The target is a RelE/ParE family toxin, or one domain of it, from a type II toxin-antitoxin system of Thalassospira. The site combines a highly charged helix, an acidic loop and a short stretch of strand.

Target sequence: MQPKQARRIRDVIKLIAENPARDDLDIKKMVNMDAYRVRVGQYRVIYSEDGHILDVIRVGVRGDVYKA

The starting binder is an antibody Fv: VH: EVQLVESGGNLVQPGGSLRLSCEVSGFTISDHPMSWVRQAPGQGLEWLSIISSSGNTKYAESVKDRFTISRPDSKNTLYLQMNSLRAEDTGTYFCARIDKFYPLAMDVWGQGTTVTVSS VL: DIQMTQSPSSLSASVGDRVTITCQASQDIRSFLNWYQQKPGKAPKLLIYGADLSATGVSSKFSGSGSGTHFTLTISSLQPEDIATYYCQQHYSILSSFGGGTKVEIK

Predicted complex (target, then binder):
């Protein structure tokens, strides 16, 4: 994963931790884990309630910013 | 193809009201946060309001309690109800779609509709 | 309220020049800074998001850098089609705000 993308992911997770009532991000609670997921560009990020990144999964580029 | 088309801009007197529309195509409007942004003649961009995918709204202090952003169910249209209009509300009004997959950028814009508030 | 201050307010440069525009935030906004280009009579267009990431279809001549409170947009080789006003925008707060803009012209 490129360094710029890694920084962006960390910043988003920190932003969510600083303002958990924020609803302008597509955050989902994981069904079978004590964790959350959010999409950051072409990545799905799985993180714990205390803000630790558990997994980063690259998904297809279909975000509106990433129009093919 | 994703498009946003604003309409409803007009000449109004101070204290008057106006409702702007933004028709969207190429996506479901409730899948994205949406914003209104205005630009006074010869001036910069001013953020006005956001409606989140869940329907929660926020406003710039300059328009709070006078403007209402809405997105009725069953329509693919964003609205801005503007009440108690003032001369400083004169400008071009853009609707913008916000990318929901961070970085929360305004990735699609309409071409704008012009509002003139003049006595 | 997060205030965004752009400088310069306008500039004039020659074709082929490297142009740098700055944006200063009144508080730490990490990397939650976007750049837009607005050509005369047109709607704004997204260029850079997350301080330094290029939007799809945007020329690599545009690059962003910075974090925290100080950010730059660089145009590596100015061309006539780059005549526009450039705006920064923070989205660290749900209450977003734009910088005052930088008008770029060719002399």
């Amino acid at each position: 994963m490129q360094p710029k993308q890694a920084r962006r992911i960390r910043d988003v997770i920190k932003l969510i931790a600083e303002n958990p009532a924020r609803d302008d991000l597509d955050i989902k609670k994981m069904v079978n884990m004590d964790a959350y997921r959010v999409r950051v560009g072409q990545y799905r990020v799985i993180y714990s309630e205390d803000g630790h990144i558990l997994d980063v999964i690259r998904v297809g580029v279909r975000g509106d910013v990433y129009k093919a | 193809e994703v498009q946003l088309v604003e309409s409803g801009g007009n000449l109004v007197q101070p204290g008057g009201s106006l409702r702007l529309s933004c028709e969207v195509s190429g996506f479901t409007i409730s899948d994205h946060p949406m914003s209104w942004v205005r630009q006074a003649p010869g001036q910069g961009l001013e953020w006005l309001s956001i409606i989140s995918s869940s329907g929660n709204t926020k406003y710039a202090e300059s328009v709070k309690d006078r403007f209402t952003i809405s997105r009725p169910d069953s329509k693919n249209t964003l609205y801005l109800q503007m009440n108690s209009l003032r001369a400083e509300d004169t400008g071009t009004y853009f609707c913008a779609r916000i990318d929901k997959f961070y970085p929360l950028a305004m990735d699609v814009w309409g071409q704008g509709t012009t509002v003139t508030v003049s006595s | 309220d997060i205030q965004m201050t752009q400088s310069p307010s306008s500039l004039s440069a020659s074709v082929g020049d490297r142009v740098t525009i700055t944006c200063q935030a009144s508080q730490d906004i990490r990397s939650f800074l976007n750049w837009y280009q607005q050509k005369p009579g047109k709607a704004p267009k997204l260029l850079i998001y997350g301080a330094d990431l290029s939007a799809t279809g945007v020329s690599s001549k545009f690059s962003g850098s910075g974090s925290g409170t100080h950010f730059t947009l660089t145009i590596s080789s100015l061309q006539p089609e780059d005549i526009a006003t450039y705006y920064c925008q923070q989205h660290y707060s749900i209450l977003s705000s734009f910088g005052g803009g930088t008008k770029v012209e060719i002399k």

Heavy and light chain residues carry the prefixes H: and L:, target residues carry none, and numbering is sequential along each chain. All structures and binding effects here are computed, not measured in a laboratory. Each design is made from and compared with the best so far, called the parent sequence.

At the outset, the light chain lies along the helix from K4 to E18 and reaches the loop at R22. CDR-H2 meets D23, while CDR-H3 spans the helix, the loop and the strand residues R39 and V40.

The first swap is L:S31->E, in CDR-L1, where serine hydrogen-bonds to D11. Under this swap, predicted affinity moves downward. Glutamate gains a salt bridge with K14 and contact with R7, but sits near the like charge of D11. That repulsion probably outweighs the gains: the pose shifts, and hydrogen bonds to K4 and D24 disappear.

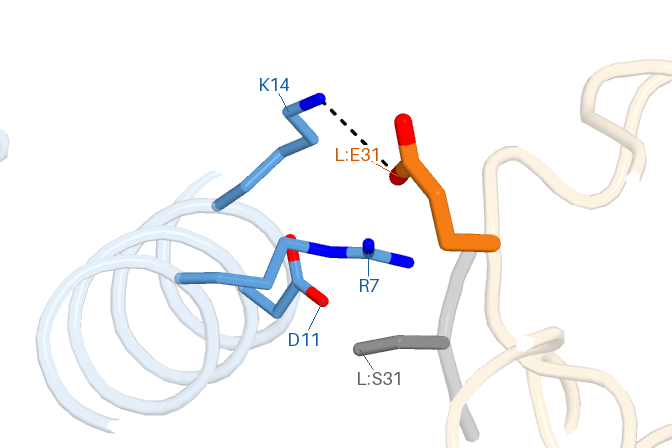
L:S31->E beside R7, D11 and K14, with the old side chain gray, the new one orange and target residues blue. The close-ups each come from a single predicted structure, whose polar contacts are dashed; a bond that most other predictions lack is treated as absent in the text.

Next door, L:R30->I replaces an arginine that rests against D11 and K14 and forms a salt bridge with E18. Of the parent sequence and this variant, the better predicted binder is the variant. Isoleucine keeps the packing without placing a positive charge beside K14, which seems worth more than the lost bridge. The backbone of L:G50 also gains a hydrogen bond to R8. The swap is carried forward.

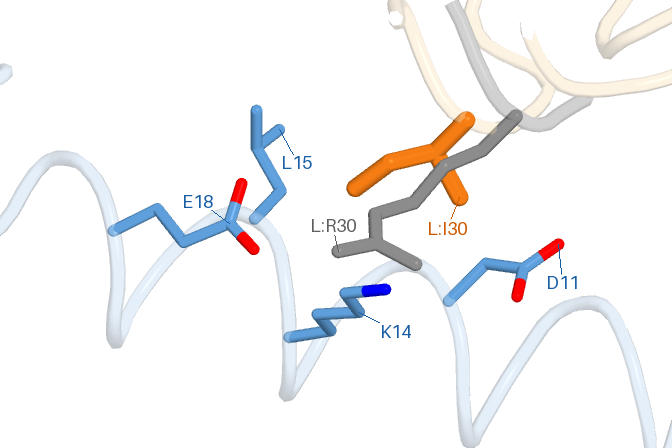
L:R30->I with D11, K14, L15 and E18.

In CDR-H3, H:Y102->D removes a tyrosine that hydrogen-bonds to R8 and lies against R8, V12 and V40. Predicted affinity relative to the parent sequence rises. Aspartate forms a salt bridge with R8 and touches G41. Charge pairing apparently compensates for losing the ring's packing and the new L:G50 bond. This design becomes the parent sequence.

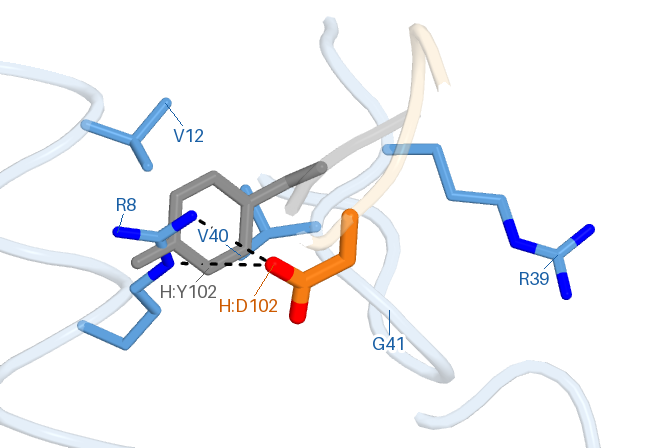
H:Y102->D with R8, V12, R39, V40 and G41.

The next design combines H:K100->Y and L:F32->P. The lysine only grazes D24, L25 and D26, while the phenylalanine covers R8, D11, V12 and L15. Under these swaps, computed affinity moves downward. Tyrosine packs along the loop and hydrogen-bonds to the L25 backbone, but proline reaches only L15. Uncovering the helix is a likely cost, though neither swap is tried alone.

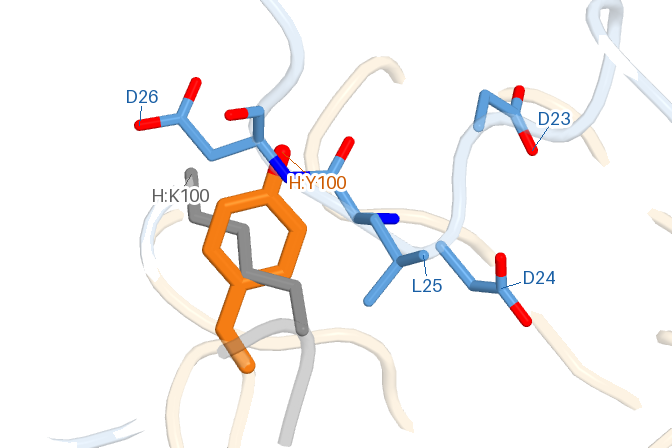
H:K100->Y with D23, D24, L25 and D26.

L:Y92->R changes a CDR-L3 tyrosine that leans on L15, hydrogen-bonds to E18 and binds R22 through its backbone. Of the two sequences, the parent is the better predicted binder. Arginine keeps the backbone bond and forms a salt bridge with E18, yet loses L15. Covering that leucine appears to matter more than pairing charges.

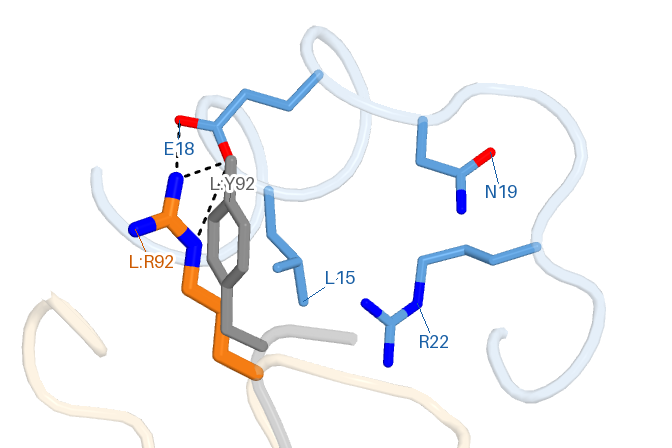
L:Y92->R with L15, E18, N19 and R22.

H:F101->Q replaces a CDR-H3 ring lying against D26 and R39. For this variant, modelled affinity stays about level. Glutamine retains only the R39 contact, suggesting that the ring's contact with D26 adds little. The parent sequence stays, as it does after any tie.

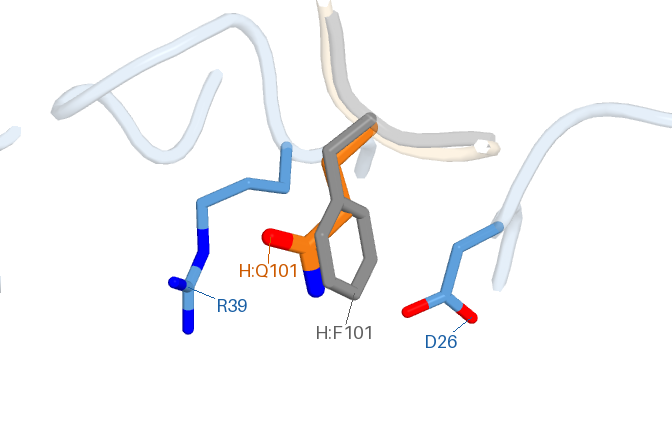
H:F101->Q with D26 and R39.

H:D102->E lengthens the acid that pairs with R8 and touches G41. Under this swap, predicted affinity hardly moves. Glutamate makes the same contacts, so the position seems to accommodate either length.

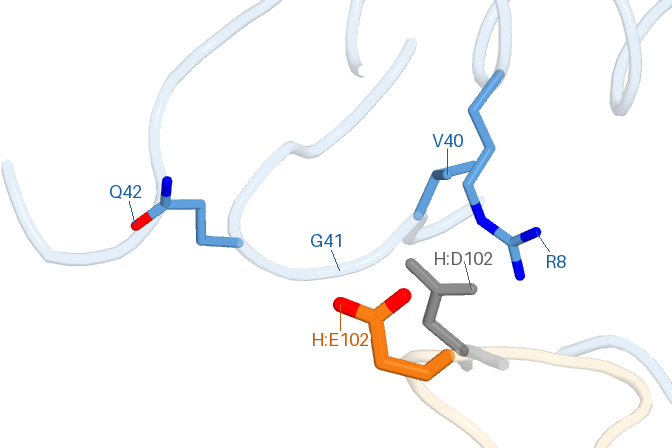
H:D102->E with R8, V40, G41 and Q42.

Back in CDR-L1, L:I30->K accompanies L:S31->E, altering both the isoleucine against D11 and K14 and the serine bonded to D11. The parent sequence is by far the better predicted binder. Lysine forms a salt bridge with E18 but gives up the packing, while glutamate again sits near D11. The drop exceeds the earlier one for glutamate alone, so both swaps may contribute, although the parent has since changed.

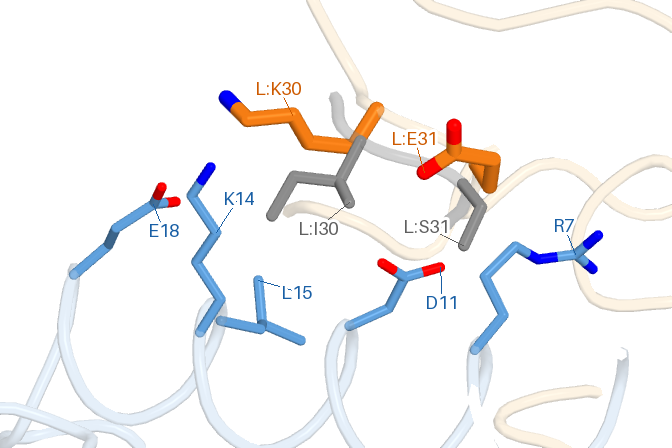
L:I30->K and L:S31->E with R7, D11, K14, L15 and E18.

H:P33->S changes a CDR-H1 proline resting on D24. Computed affinity stays roughly level. Serine scarcely reaches D24, but H:S52 now packs there, perhaps making up the difference.

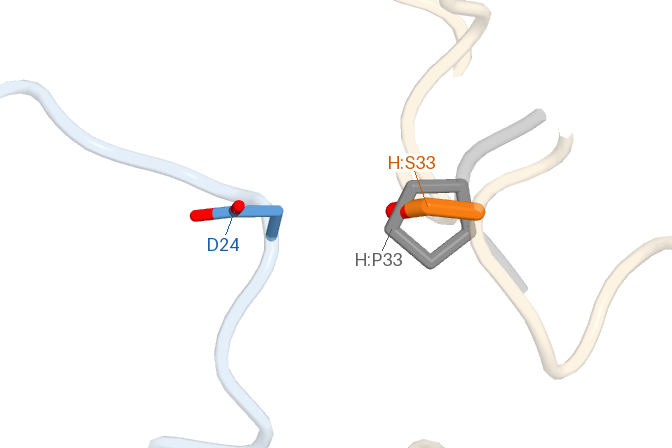
H:P33->S with D24.

Another design pairs H:S54->W, at a CDR-H2 serine hydrogen-bonded to D23, with L:Y92->H, at the tyrosine contacting L15, E18 and R22. Under these swaps, predicted affinity is essentially unchanged. Tryptophan trades the D23 bond for packing on L25 and D26. Histidine preserves the tyrosine's contacts, consistent with a polar ring suiting this spot, though opposing effects could be cancelling.

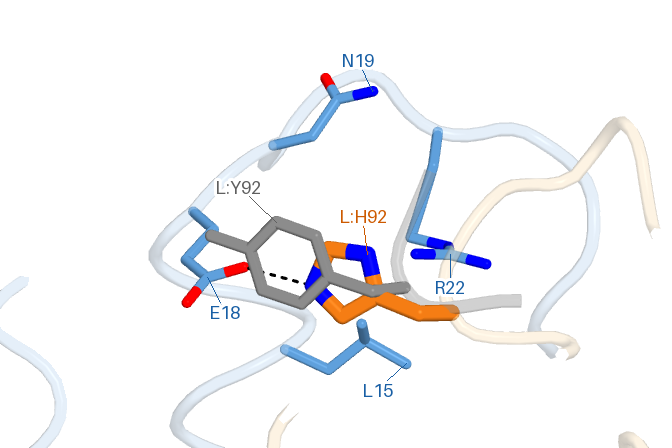
L:Y92->H with L15, E18, N19 and R22.

H:F101->I revisits the ring against D26 and R39. Neither variant nor parent sequence is clearly the better predicted binder. Isoleucine instead touches G41 and forms a backbone-to-backbone hydrogen bond with it. As with glutamine, the ring appears replaceable.

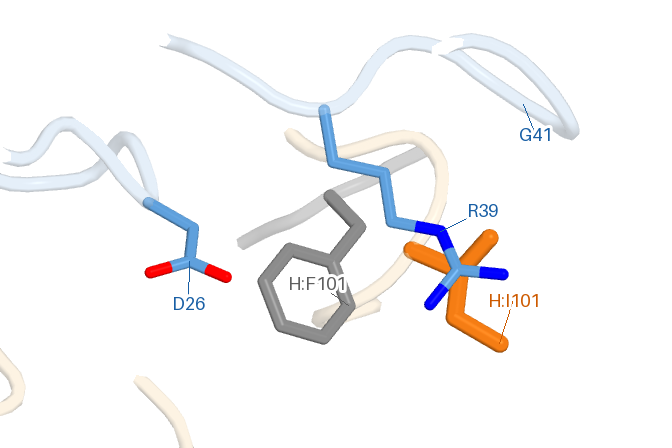
H:F101->I with D26, R39 and G41.

L:I30->N and L:S31->N together replace the isoleucine on D11 and K14 and the serine bonded to D11. Predicted affinity falls sharply. L:N31 keeps the hydrogen bond, whereas L:N30 makes only glancing contact. Lost packing at position 30 is the likelier cause, but the design does not separate the swaps.

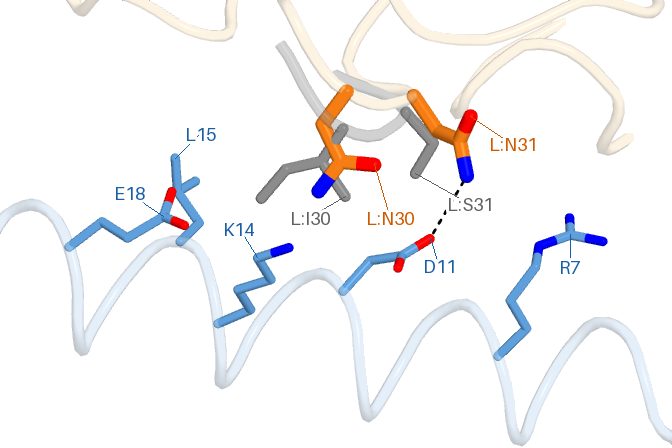
L:I30->N and L:S31->N with R7, D11, K14, L15 and E18.

H:P103->K, in CDR-H3, comes with L:L53->F, in CDR-L2. The proline's backbone hydrogen-bonds to R8, and the leucine lies against K4 and R8. Under these swaps, predicted affinity moves upward. Both new residues keep their predecessors' contacts. H:D102 exchanges its R8 salt bridge for a backbone hydrogen bond, and L:I94 packs against R22. Removing proline may let the loop settle differently, but the contacts do not show which swap helps. Both are carried forward.

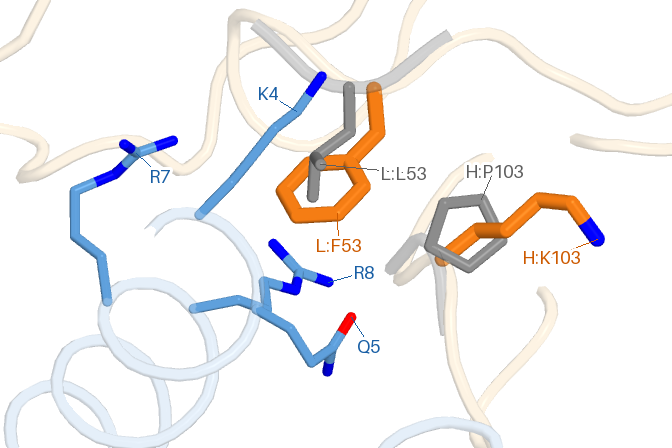
L:L53->F and H:P103->K with K4, Q5, R7 and R8.

L:S93->K changes a CDR-L3 serine that just brushes R22. Neither sequence has a clear predicted advantage. Lysine is equally peripheral, which probably explains the tie. Elsewhere, H:L104 gains contact with D24, while L:H91 loses its backbone bond to R22.

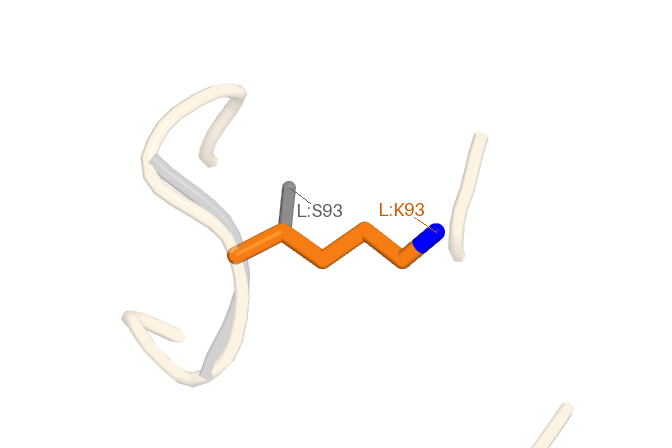
L:S93->K, with no target residue close enough to be drawn.

H:F101->E is combined with L:D52->Q. The phenylalanine contacts D26 and R39 and now bonds to G41 through its backbone; the CDR-L2 aspartate holds K4 by packing and a backbone bond, and pairs with R7. Modelled affinity falls. Glutamate forms a salt bridge with R39 but leaves D26 and G41, and glutamine keeps only the K4 packing. H:D102 regains its R8 bridge as H:K103 loses its bond there. Losing the R7 bridge is a plausible cause, but either swap could be responsible.

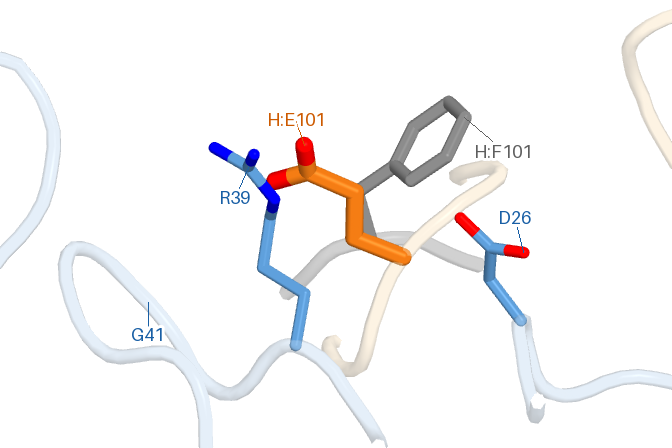
H:F101->E with D26, R39 and G41.

H:S52->P replaces a CDR-H2 serine that touches and hydrogen-bonds to D23. Under this swap, computed affinity barely moves. Proline keeps the packing, but both its position and H:N56 lose their bonds to D23. New packing by H:S54 and H:K100 may compensate.

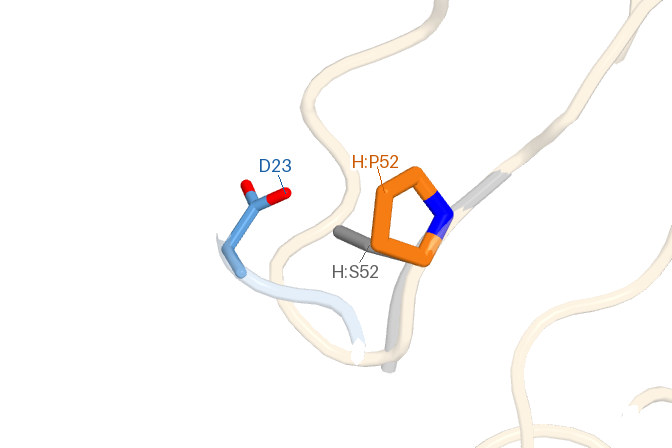
H:S52->P with D23.

L:F53->Q removes the ring lying against K4 and R8. The variant and the parent sequence are predicted to bind about equally well. Glutamine hydrogen-bonds to the K4 backbone instead, so a polar contact can apparently stand in for the ring.

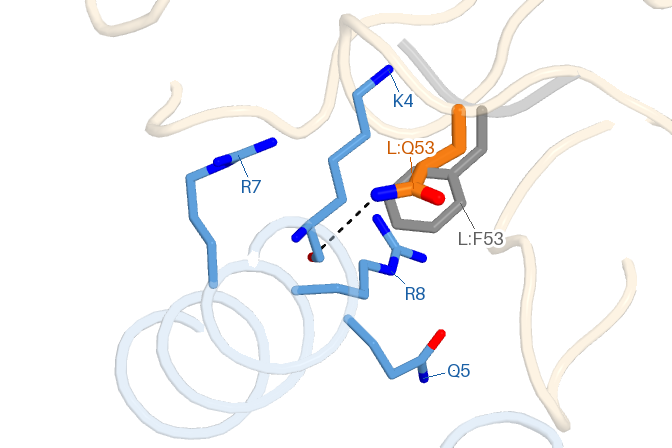
L:F53->Q with K4, Q5, R7 and R8.

H:N56->Y changes a CDR-H2 asparagine hydrogen-bonded to D23. Predicted affinity stays about level. Tyrosine packs against D23 instead, seemingly an even trade.

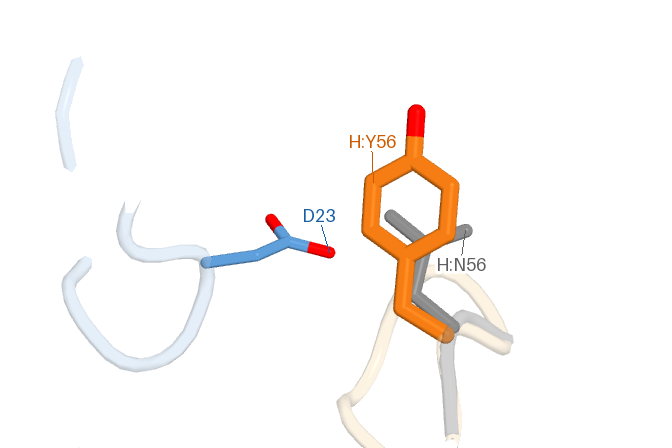
H:N56->Y with D23.

The best design overall carries L:R30->I, H:Y102->D, H:P103->K and L:L53->F. It is predicted to bind far better than the starting antibody, with a confidently modelled interface.

Final sequence: VH: EVQLVESGGNLVQPGGSLRLSCEVSGFTISDHPMSWVRQAPGQGLEWLSIISSSGNTKYAESVKDRFTISRPDSKNTLYLQMNSLRAEDTGTYFCARIDKFDKLAMDVWGQGTTVTVSS VL: DIQMTQSPSSLSASVGDRVTITCQASQDIISFLNWYQQKPGKAPKLLIYGADFSATGVSSKFSGSGSGTHFTLTISSLQPEDIATYYCQQHYSILSSFGGGTKVEIK

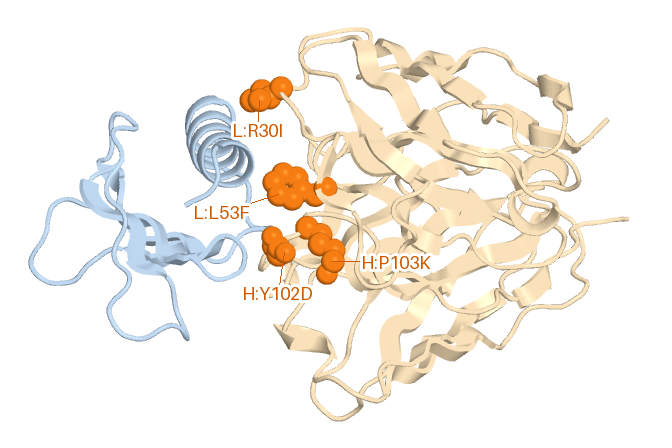
The whole final complex, with the target pale blue, the binder pale orange and side chains that differ from the start as orange spheres.

Against this target, the predictions favor close packing along the helix: a nonpolar side chain such as isoleucine at L:30 against D11 and K14, and a ring at L:92 that covers L15 while hydrogen-bonding to E18. They favor a neutral hydrogen-bond donor at L:31 for D11, and an acid of either length at H:102 near R8, although its salt bridge is absent from the final model. Evidence from paired swaps also supports keeping phenylalanine at L:32 over V12 and L15, aspartate at L:52 for R7, and H:K103 together with L:F53, whose ring is replaceable. H:101 accepts several uncharged side chains, and the CDR-H2 contacts with D23 tolerate trading hydrogen bonds for packing. The changes to avoid, by these predictions, are placing an acid beside D11, putting a positive charge beside K14, and giving up packing on the helix for a salt bridge with E18.